# Minibinder designs against a mycobacterial carboxymuconolactone decarboxylase family protein

The target is a carboxymuconolactone decarboxylase family protein from an unclassified Mycobacterium.

Target sequence: MARLPYPPRDTMPVETADLLNGLPRNNITEMLAHAHPLAGPFLRMAQAQFTALELSDRQRELVILAVSGLVECDYEYVQHVPIFASVGIDADLRDRVRGGDFDAPGDPGERALLAFVAAVVRAPRMTDEVFATTRRYLTDRQIVEMLQLVGFYWGVGRMSTMLELELDVPEGLESITAVATMDR

Starting binder: NKEEAIEDFEELREFMKDKVEEALEKFEDEDIDPDSEEGQELMEEVYGEMWKEFMKFVRKHRKFDDEDFKAKIFSKLRKAFKKQTDILLEVKDQ

The two are predicted to dock like this:
């Protein structure tokens, strides 16, 4: 049971209520509506992550997977399991990265990506060596995309764990497909 | 253009339908328990394959200038995706 009540529709502006009513129920966005000015921007940020990044789908999913393990968040992990498979993250790699084995990928660029994620989550600064290694594999744009992804999913993770959100009912990616195709 | 988007939508709808039908046949032919680890993996594989093609469509057509047409075809896509996931999920109700 979540540590805060989910806000009733009459506690938020009509435009926030309409936004949520136009999407399948998603506990993270229901709870975020306490801070209703953030709901639309949050959803548009999520949409851009799935539709418009230079990072590949596999890179994005590796970031999400690693963050979910580092912040101990089941919420986003469970929702992404079928997406992990679709980008070639098999069950062994998934379980190892989830568990903190960031040397598990055979590709050195992916190991550098995961080392970068760990460095970002664990401390405010990284060593010159980690940063230089990252720059060998990622463009300037991709590095900034990485920082935004890590921050976003860290934030989702902490909302989920600090407020003890219930997992959403598994409905075959309905929430994610709705976000990817929503009107702006 | 609109004709291309409609053709792409029809192809994707057929792809999703075929993937779900193939999975349902596999559940039956191999007597796979939908609630088993094997059954959950098959479900996840089908969702993932449909999601991959769903996102290809979205990325290809998201910049369409006609807002009304875009909204309509994305709405049809969401409904088609949900229809197929609902059909697949019904294997657990049996």
């Amino acid at each position: 049971m979540a540590r805060l009540p989910y806000p009733p529709r009459d506690t938020m502006p009509v435009e926030t209520a309409d936004l949520l009513n136009g999407l399948p129920r998603n506990n993270i966005t229901e709870m975020l509506a306490h801070a209703h000015p953030l709901a639309g921007p949050f959803l548009r940020m999520a949409q851009a992550q799935f539709t418009a990044l230079e990072l590949s789908d596999r890179q994005r999913e590796l970031v999400i997977l690693a963050v979910s393990g580092l912040v101990e968040c089941d919420y986003e992990y469970v929702q992404h399991v079928p997406i992990f498979a679709s980008v070639g993250i098999d069950a062994d790699l998934r379980d190892r990265v989830r568990g903190g084995d960031f040397d598990a990928p055979g590709d050195p660029g992916e190991r550098a990506l995961l080392a970068f994620v760990a460095a970002v989550v664990r401390a405010p600064r990284m060593t010159d060596e980690v940063f230089a290694t990252t720059r060998r594999y990622l463009t300037d744009r991709q590095i900034v995309e990485m920082l935004q992804l890590v921050g976003f999913y860290w934030g989702v993770g902490r909302m989920s764990t600090m407020l003890e959100l219930e997992l959403d009912v598994p409905e075959g990616l309905e929430s994610i497909t709705a976000v990817a195709t929503m009107d702006r | 253009n609109k004709e291309e988007a409609i053709e792409d939508f029809e192809e994707l709808r057929e792809f999703m339908k075929d993937k779900v039908e193939e999975a349902l046949e596999k559940f039956e032919d191999e007597d796979i328990d939908p609630d088993s680890e094997e059954g959950q993996e098959l479900m996840e594989e089908v969702y993932g394959e449909m999601w991959k093609e769903f996102m290809k469509f979205v990325r290809k057509h998201r910049k369409f200038d006609d807002e009304d047409f875009k909204a309509k075809i994305f709405s049809k896509l969401r409904k088609a995706f949900k229809k197929q996931t609902d059909i697949l999920l019904e294997v657990k109700d049996q």

Every structure and every effect on binding described here is computed, not measured.

## Helix 1 and the arginines of helices 2 and 3

With I6Q installed, the design is predicted to be an equivalent binder. Neither Ile6 nor the more polar Gln6, on binder helix 1, makes steady contact with the target. The starting design remains the running best.

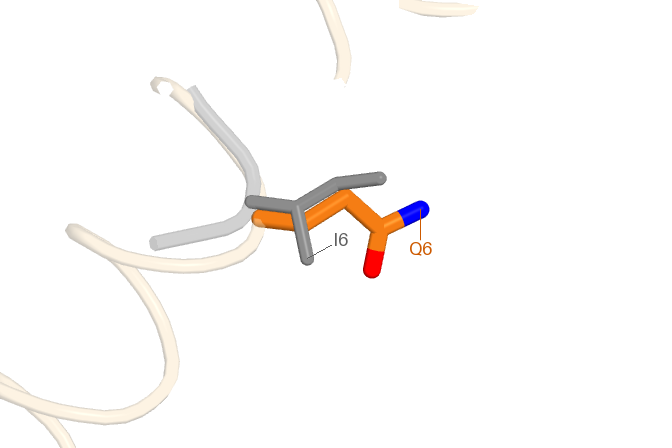
I6Q, with no target residue near enough to draw; close-ups show the old side chain in gray, the new in orange and target residues in blue. Only one of the repeated predictions is pictured each time, with dashes for its possible hydrogen bonds; the text counts only contacts that most of the models share.

On a quick pass, R59F/R78A seems to hurt predicted binding badly. Binder Arg59, on helix 2, forms a salt bridge with target Asp57 and a hydrogen bond to the backbone of Phe50, despite the like charge of nearby Arg60. Binder Arg78, on helix 3, packs against target Ala178 and Thr181 and hydrogen-bonds to the latter's side chain and backbone. Neither replacement can supply these polar interactions, and no reliable bound arrangement emerges. The pair is dropped.

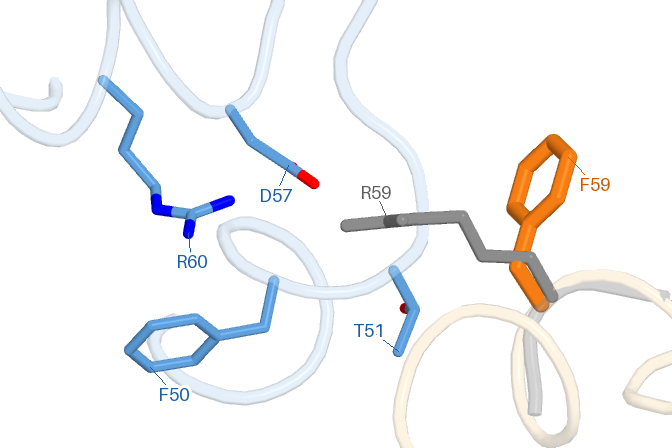
R59F laid onto the earlier design's pose, beside target Phe50, Thr51, Asp57 and Arg60.

If R59A/R78W is introduced, binding is expected to weaken sharply. The small and aromatic replacements now trade places, and the complex is again too uncertain to read. Losing the arginines is the likely common cause, though neither design separates their contributions. Both arginines stay.

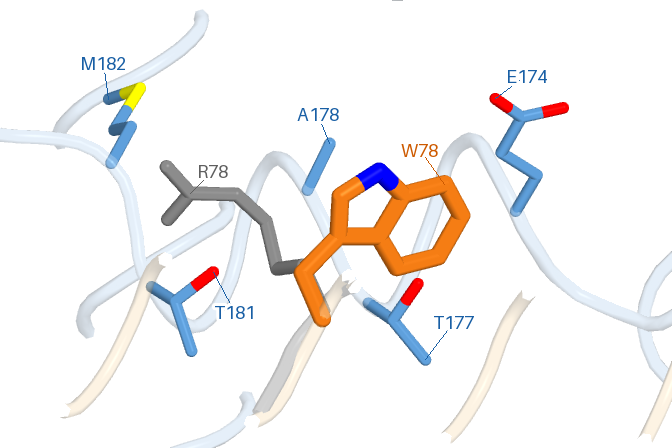
R78W laid onto the earlier design's pose, near target Thr177, Ala178 and Thr181.

## Around the middle of helix 2

The computation for W51F gives tighter binding. Binder Trp51 sits against a largely hydrophobic patch of target Phe50, Ile83, Leu173, Ile176 and Thr177. Phe51 keeps all of these except Phe50, while binder Glu44 loses its contact with target Pro82. Lost contacts do not explain a gain, but a smaller, wholly nonpolar side chain may settle into the patch more easily. This design becomes the running best.

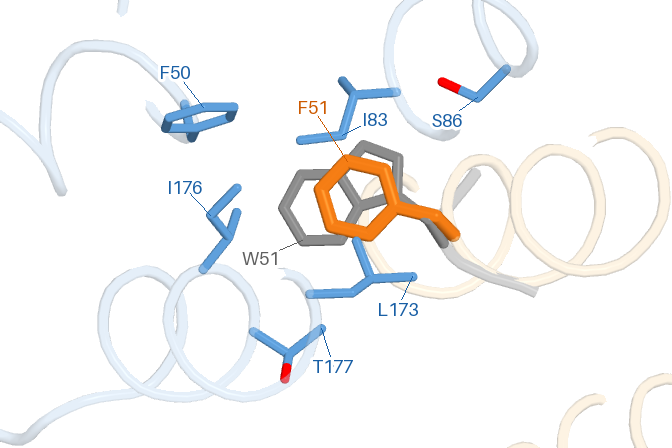
W51F among target Phe50, Ile83, Ser86, Leu173, Ile176 and Thr177.

Given F51M/R62I, the binder will likely bind no differently. Met51 holds on to target Leu173 and Thr177, gives up Ile83 and Ile176, and reaches Ser86. In the binder's loop, Arg62 hydrogen-bonds to the backbone of target Thr51 and rests against Thr51 and Ala52, whereas Ile62 only packs against Gln47 and Thr51. Neither the ring nor that hydrogen bond looks indispensable, although the mutations could offset each other. Neither is kept.

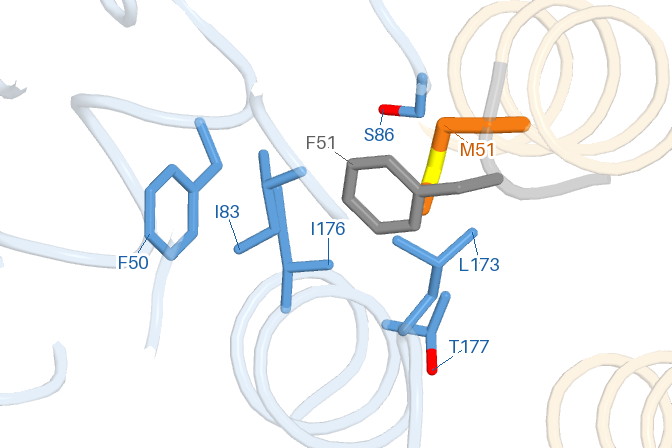
F51M with target Phe50, Ile83, Ser86, Leu173, Ile176 and Thr177.

With E49Q in place, the design is modelled as an equally good binder. Position 49 lies on helix 2 but does not engage the target with or without its negative charge. Glu49 stays.

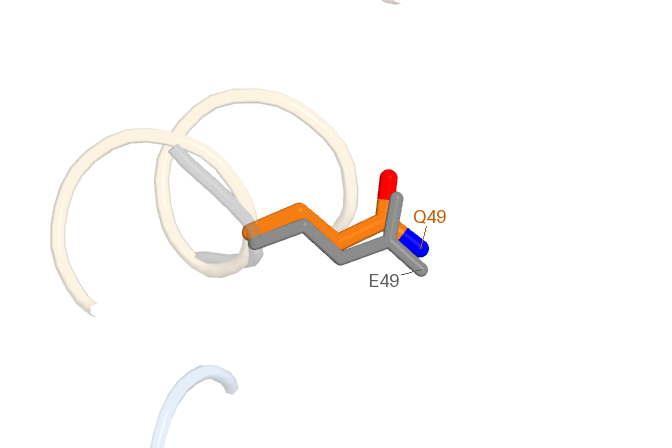
E49Q, with no target residue close enough to show.

At first pass, F74M seems neutral for predicted binding. Phe74, on binder helix 3, leans on target Thr181, and Met74 does the same. A sizeable nonpolar side chain appears sufficient here, with or without a ring. The running best is unchanged.

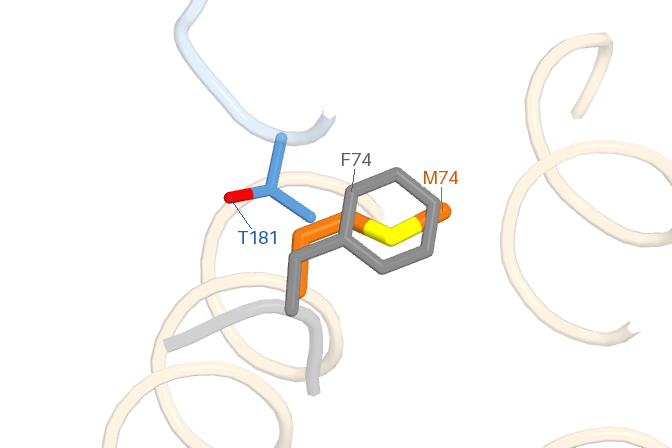
F74M next to target Thr181.

If V58H is introduced, predicted binding falls steeply. Val58, on binder helix 2, only grazes target Thr51, Ala180 and Thr181. His58 packs against both threonines, but neighboring binder Arg59 loses its hydrogen bond to the target Phe50 backbone. The larger, more polar ring probably crowds this spot and disturbs the arginine, so closer contact comes at a cost. Val58 is retained.

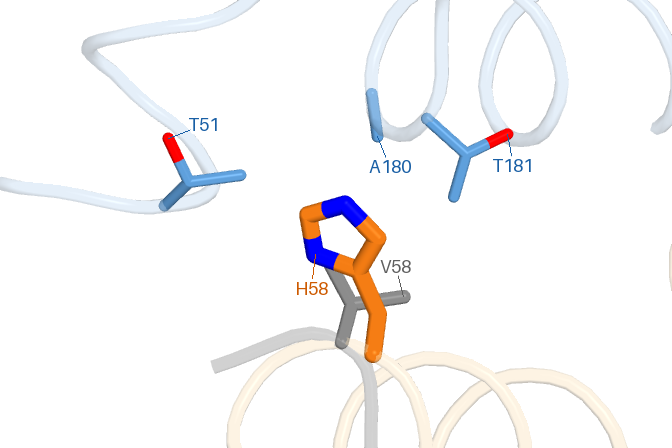
V58H near target Thr51, Ala180 and Thr181.

Computed binding for M55V/R59Y is far weaker. Binder Met55 packs against target Phe50 and Ala180, and a short, branched valine may not span that distance. Tyrosine cannot reproduce the salt bridge from binder Arg59 to target Asp57. With no dependable model of the complex, either or both could be responsible, and the pair is discarded.

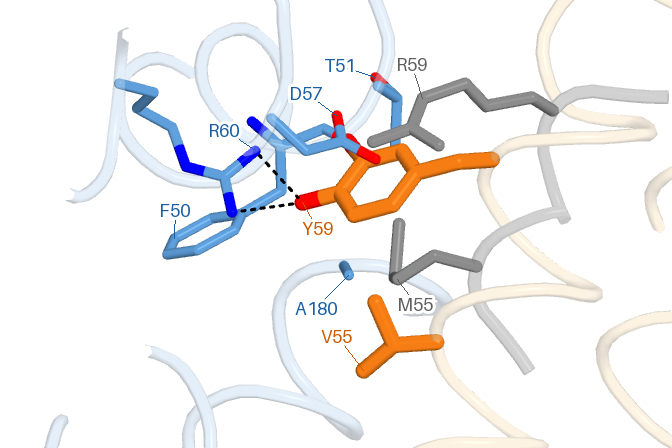
M55V/R59Y with target Phe50, Thr51, Asp57, Arg60 and Ala180.

## The edge near target Pro82 and the outer positions

If the binder is given Y47K/S75K, it will likely bind the target better. In the running best, Tyr47 on helix 2 only brushes target Leu173, and Lys47 lightly touches Pro82, Glu171 and Leu173. Position 75, on helix 3, makes no lasting contact as serine or lysine. Positive charge near target Glu171 may help, but these faint contacts do not establish a cause or show which mutation matters. Both enter the running best.

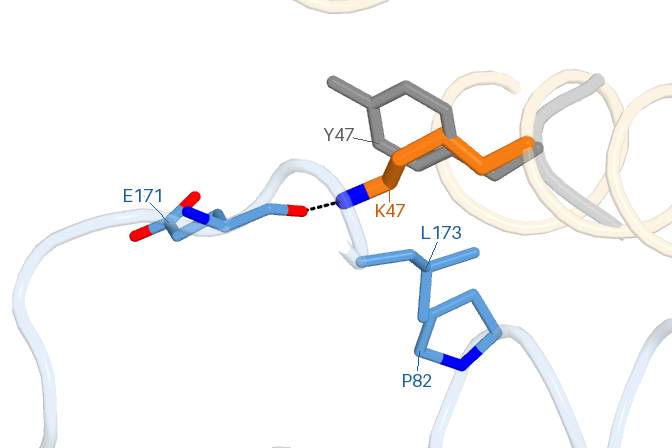
Y47K near target Pro82, Glu171 and Leu173.

With F9Y installed, the binder is expected to perform about the same. The added hydroxyl is on helix 1, where neither ring has a steady partner on the target. Phe9 stays.

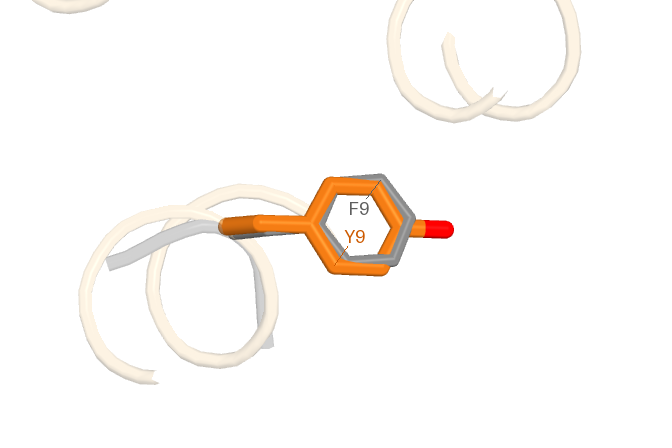
F9Y, with no target residue within drawing range.

Revisited on the current running best, I6Q seems to leave predicted binding unchanged. Both side chains again stay clear of the interface, and the mutation is not carried forward.

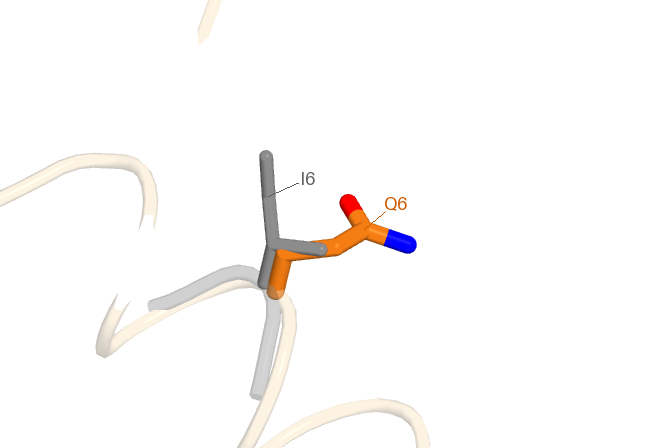
I6Q, with no nearby target residue to display.

If Q40K/K83E is introduced, binding is predicted to stay about the same. The design adds a positive charge on helix 2 and reverses one on helix 3, but neither position holds a target contact before or after. Both mutations are left out.

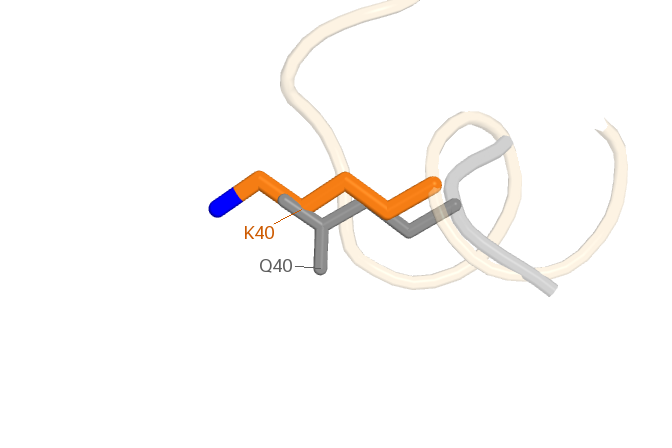
Q40K, shown without target residues because none is close enough.

The computed result for E44V is tighter binding. Glu44, on binder helix 2, lies against target Val81 and Pro82, nonpolar side chains that offer its carboxylate no partner. Val44 contacts only Val81, and binder Phe51 picks up target Ser86. Matching a hydrophobic surface with an uncharged, nonpolar residue plausibly explains the gain. This design becomes the running best.

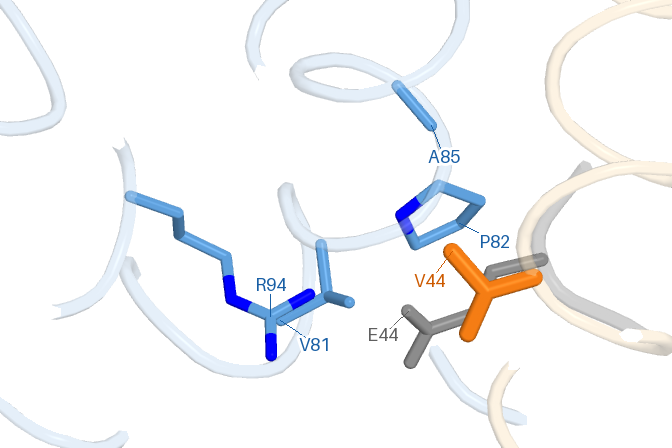
E44V with target Val81, Pro82, Ala85 and Arg94.

Given E37P/K47Q, the binder will likely bind much as before. In the running best, Lys47 now packs against target Pro82 and Leu173 and forms a salt bridge with Glu171. Gln47 preserves the packing without the bridge, while position 37 on helix 2 stays off the target either way. The charge at 47 therefore seems dispensable, which argues against a purely electrostatic reading of Y47K/S75K. Neither mutation is adopted.

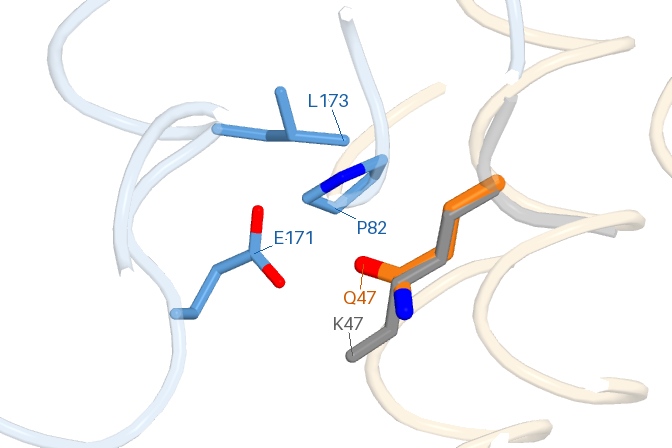
K47Q beside target Pro82, Glu171 and Leu173.

## The aromatics facing target Thr177

With F54L/F81Y installed, the design is predicted to be a far inferior binder. Phe54, on binder helix 2, covers target Thr177 and Thr181, but Leu54 reaches only Thr177. Phe81, on helix 3, covers target Leu173 and Thr177, but Tyr81 keeps only Leu173. Binder Phe51 also loses Thr177. A smaller side chain and an added hydroxyl together appear to loosen the packing around this threonine, though their shares are unknown. Both phenylalanines stay.

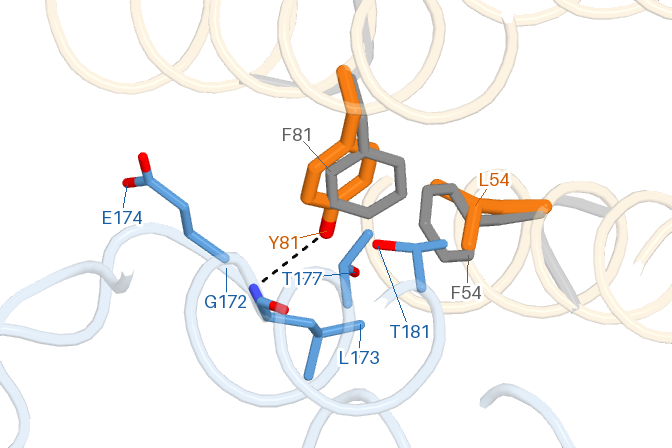
F54L/F81Y with target Leu173, Thr177 and Thr181 among the residues drawn.

A quick pass on F54R/R59Y suggests a severe loss of predicted binding. A charged side chain replaces the binder ring that covers target Thr177 and Thr181, and the arginine that pairs with target Asp57 is removed. No trustworthy arrangement is found, so the damage cannot be assigned to either mutation. The running best stands.

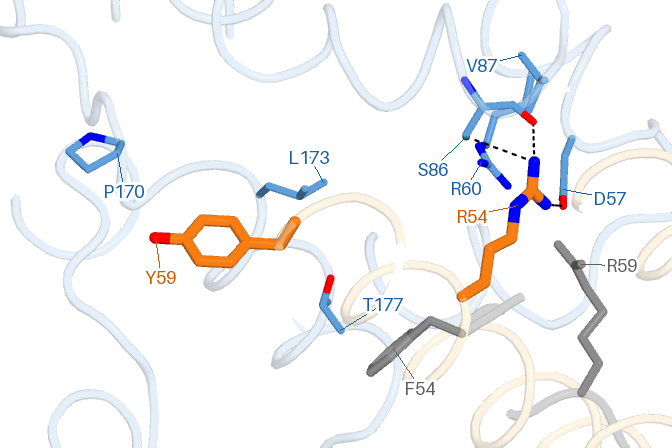
F54R/R59Y with target residues including Asp57, Arg60, Leu173 and Thr177.

## What the target wants

The best design overall carries E44V/Y47K/W51F/S75K. It is predicted to bind far better than the starting design, with a confidently modelled interface.

Final binder: NKEEAIEDFEELREFMKDKVEEALEKFEDEDIDPDSEEGQELMVEVKGEMFKEFMKFVRKHRKFDDEDFKAKIFKKLRKAFKKQTDILLEVKDQ

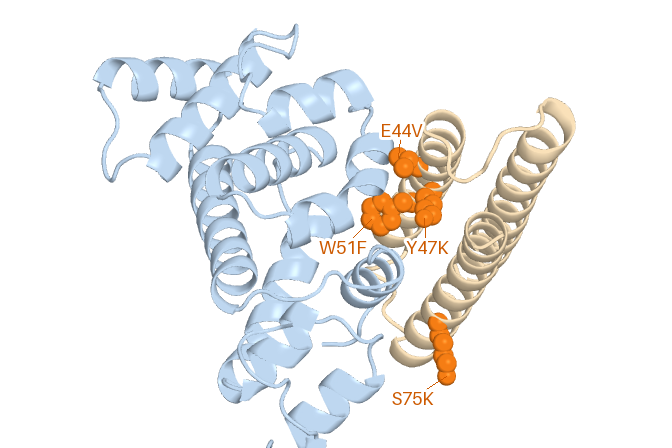
The whole final complex, with the target in pale blue, the binder in pale orange and side chains that differ from the start as orange spheres.

The predictions favor a nonpolar core laid by binder helices 2 and 3 along the target helix spanning Leu173 to Thr181. Binder Phe51 is central, touching target Phe50, Ile83, Ser86, Leu173, Ile176 and Thr177 in the final model. Phenylalanine is preferred to tryptophan there, and methionine is tolerated alongside R62I. Binder Phe54 and Phe81 are best kept against target Thr177, and Met55 against Phe50 and Ala180. Position 74 accepts phenylalanine or methionine, while 58 favors compact valine over histidine.

Around that core, the predictions favor keeping binder Arg59 for target Asp57 and the Phe50 backbone, and binder Arg78 for target Thr181, although neither is tested alone. At the other edge, binder position 44 prefers valine to glutamate against target Val81, and 47 accepts lysine or glutamine against Pro82 and Leu173. The final model also shows salt bridges from binder Glu41 to target Arg94 and from binder Lys92 to target Glu171, both untested.

The predictions argue against replacing both arginines, crowding position 58 or disturbing the packing around target Thr177. They show little to gain from the mutations tried away from the interface, at binder positions 6, 9, 37, 40, 49 and 83.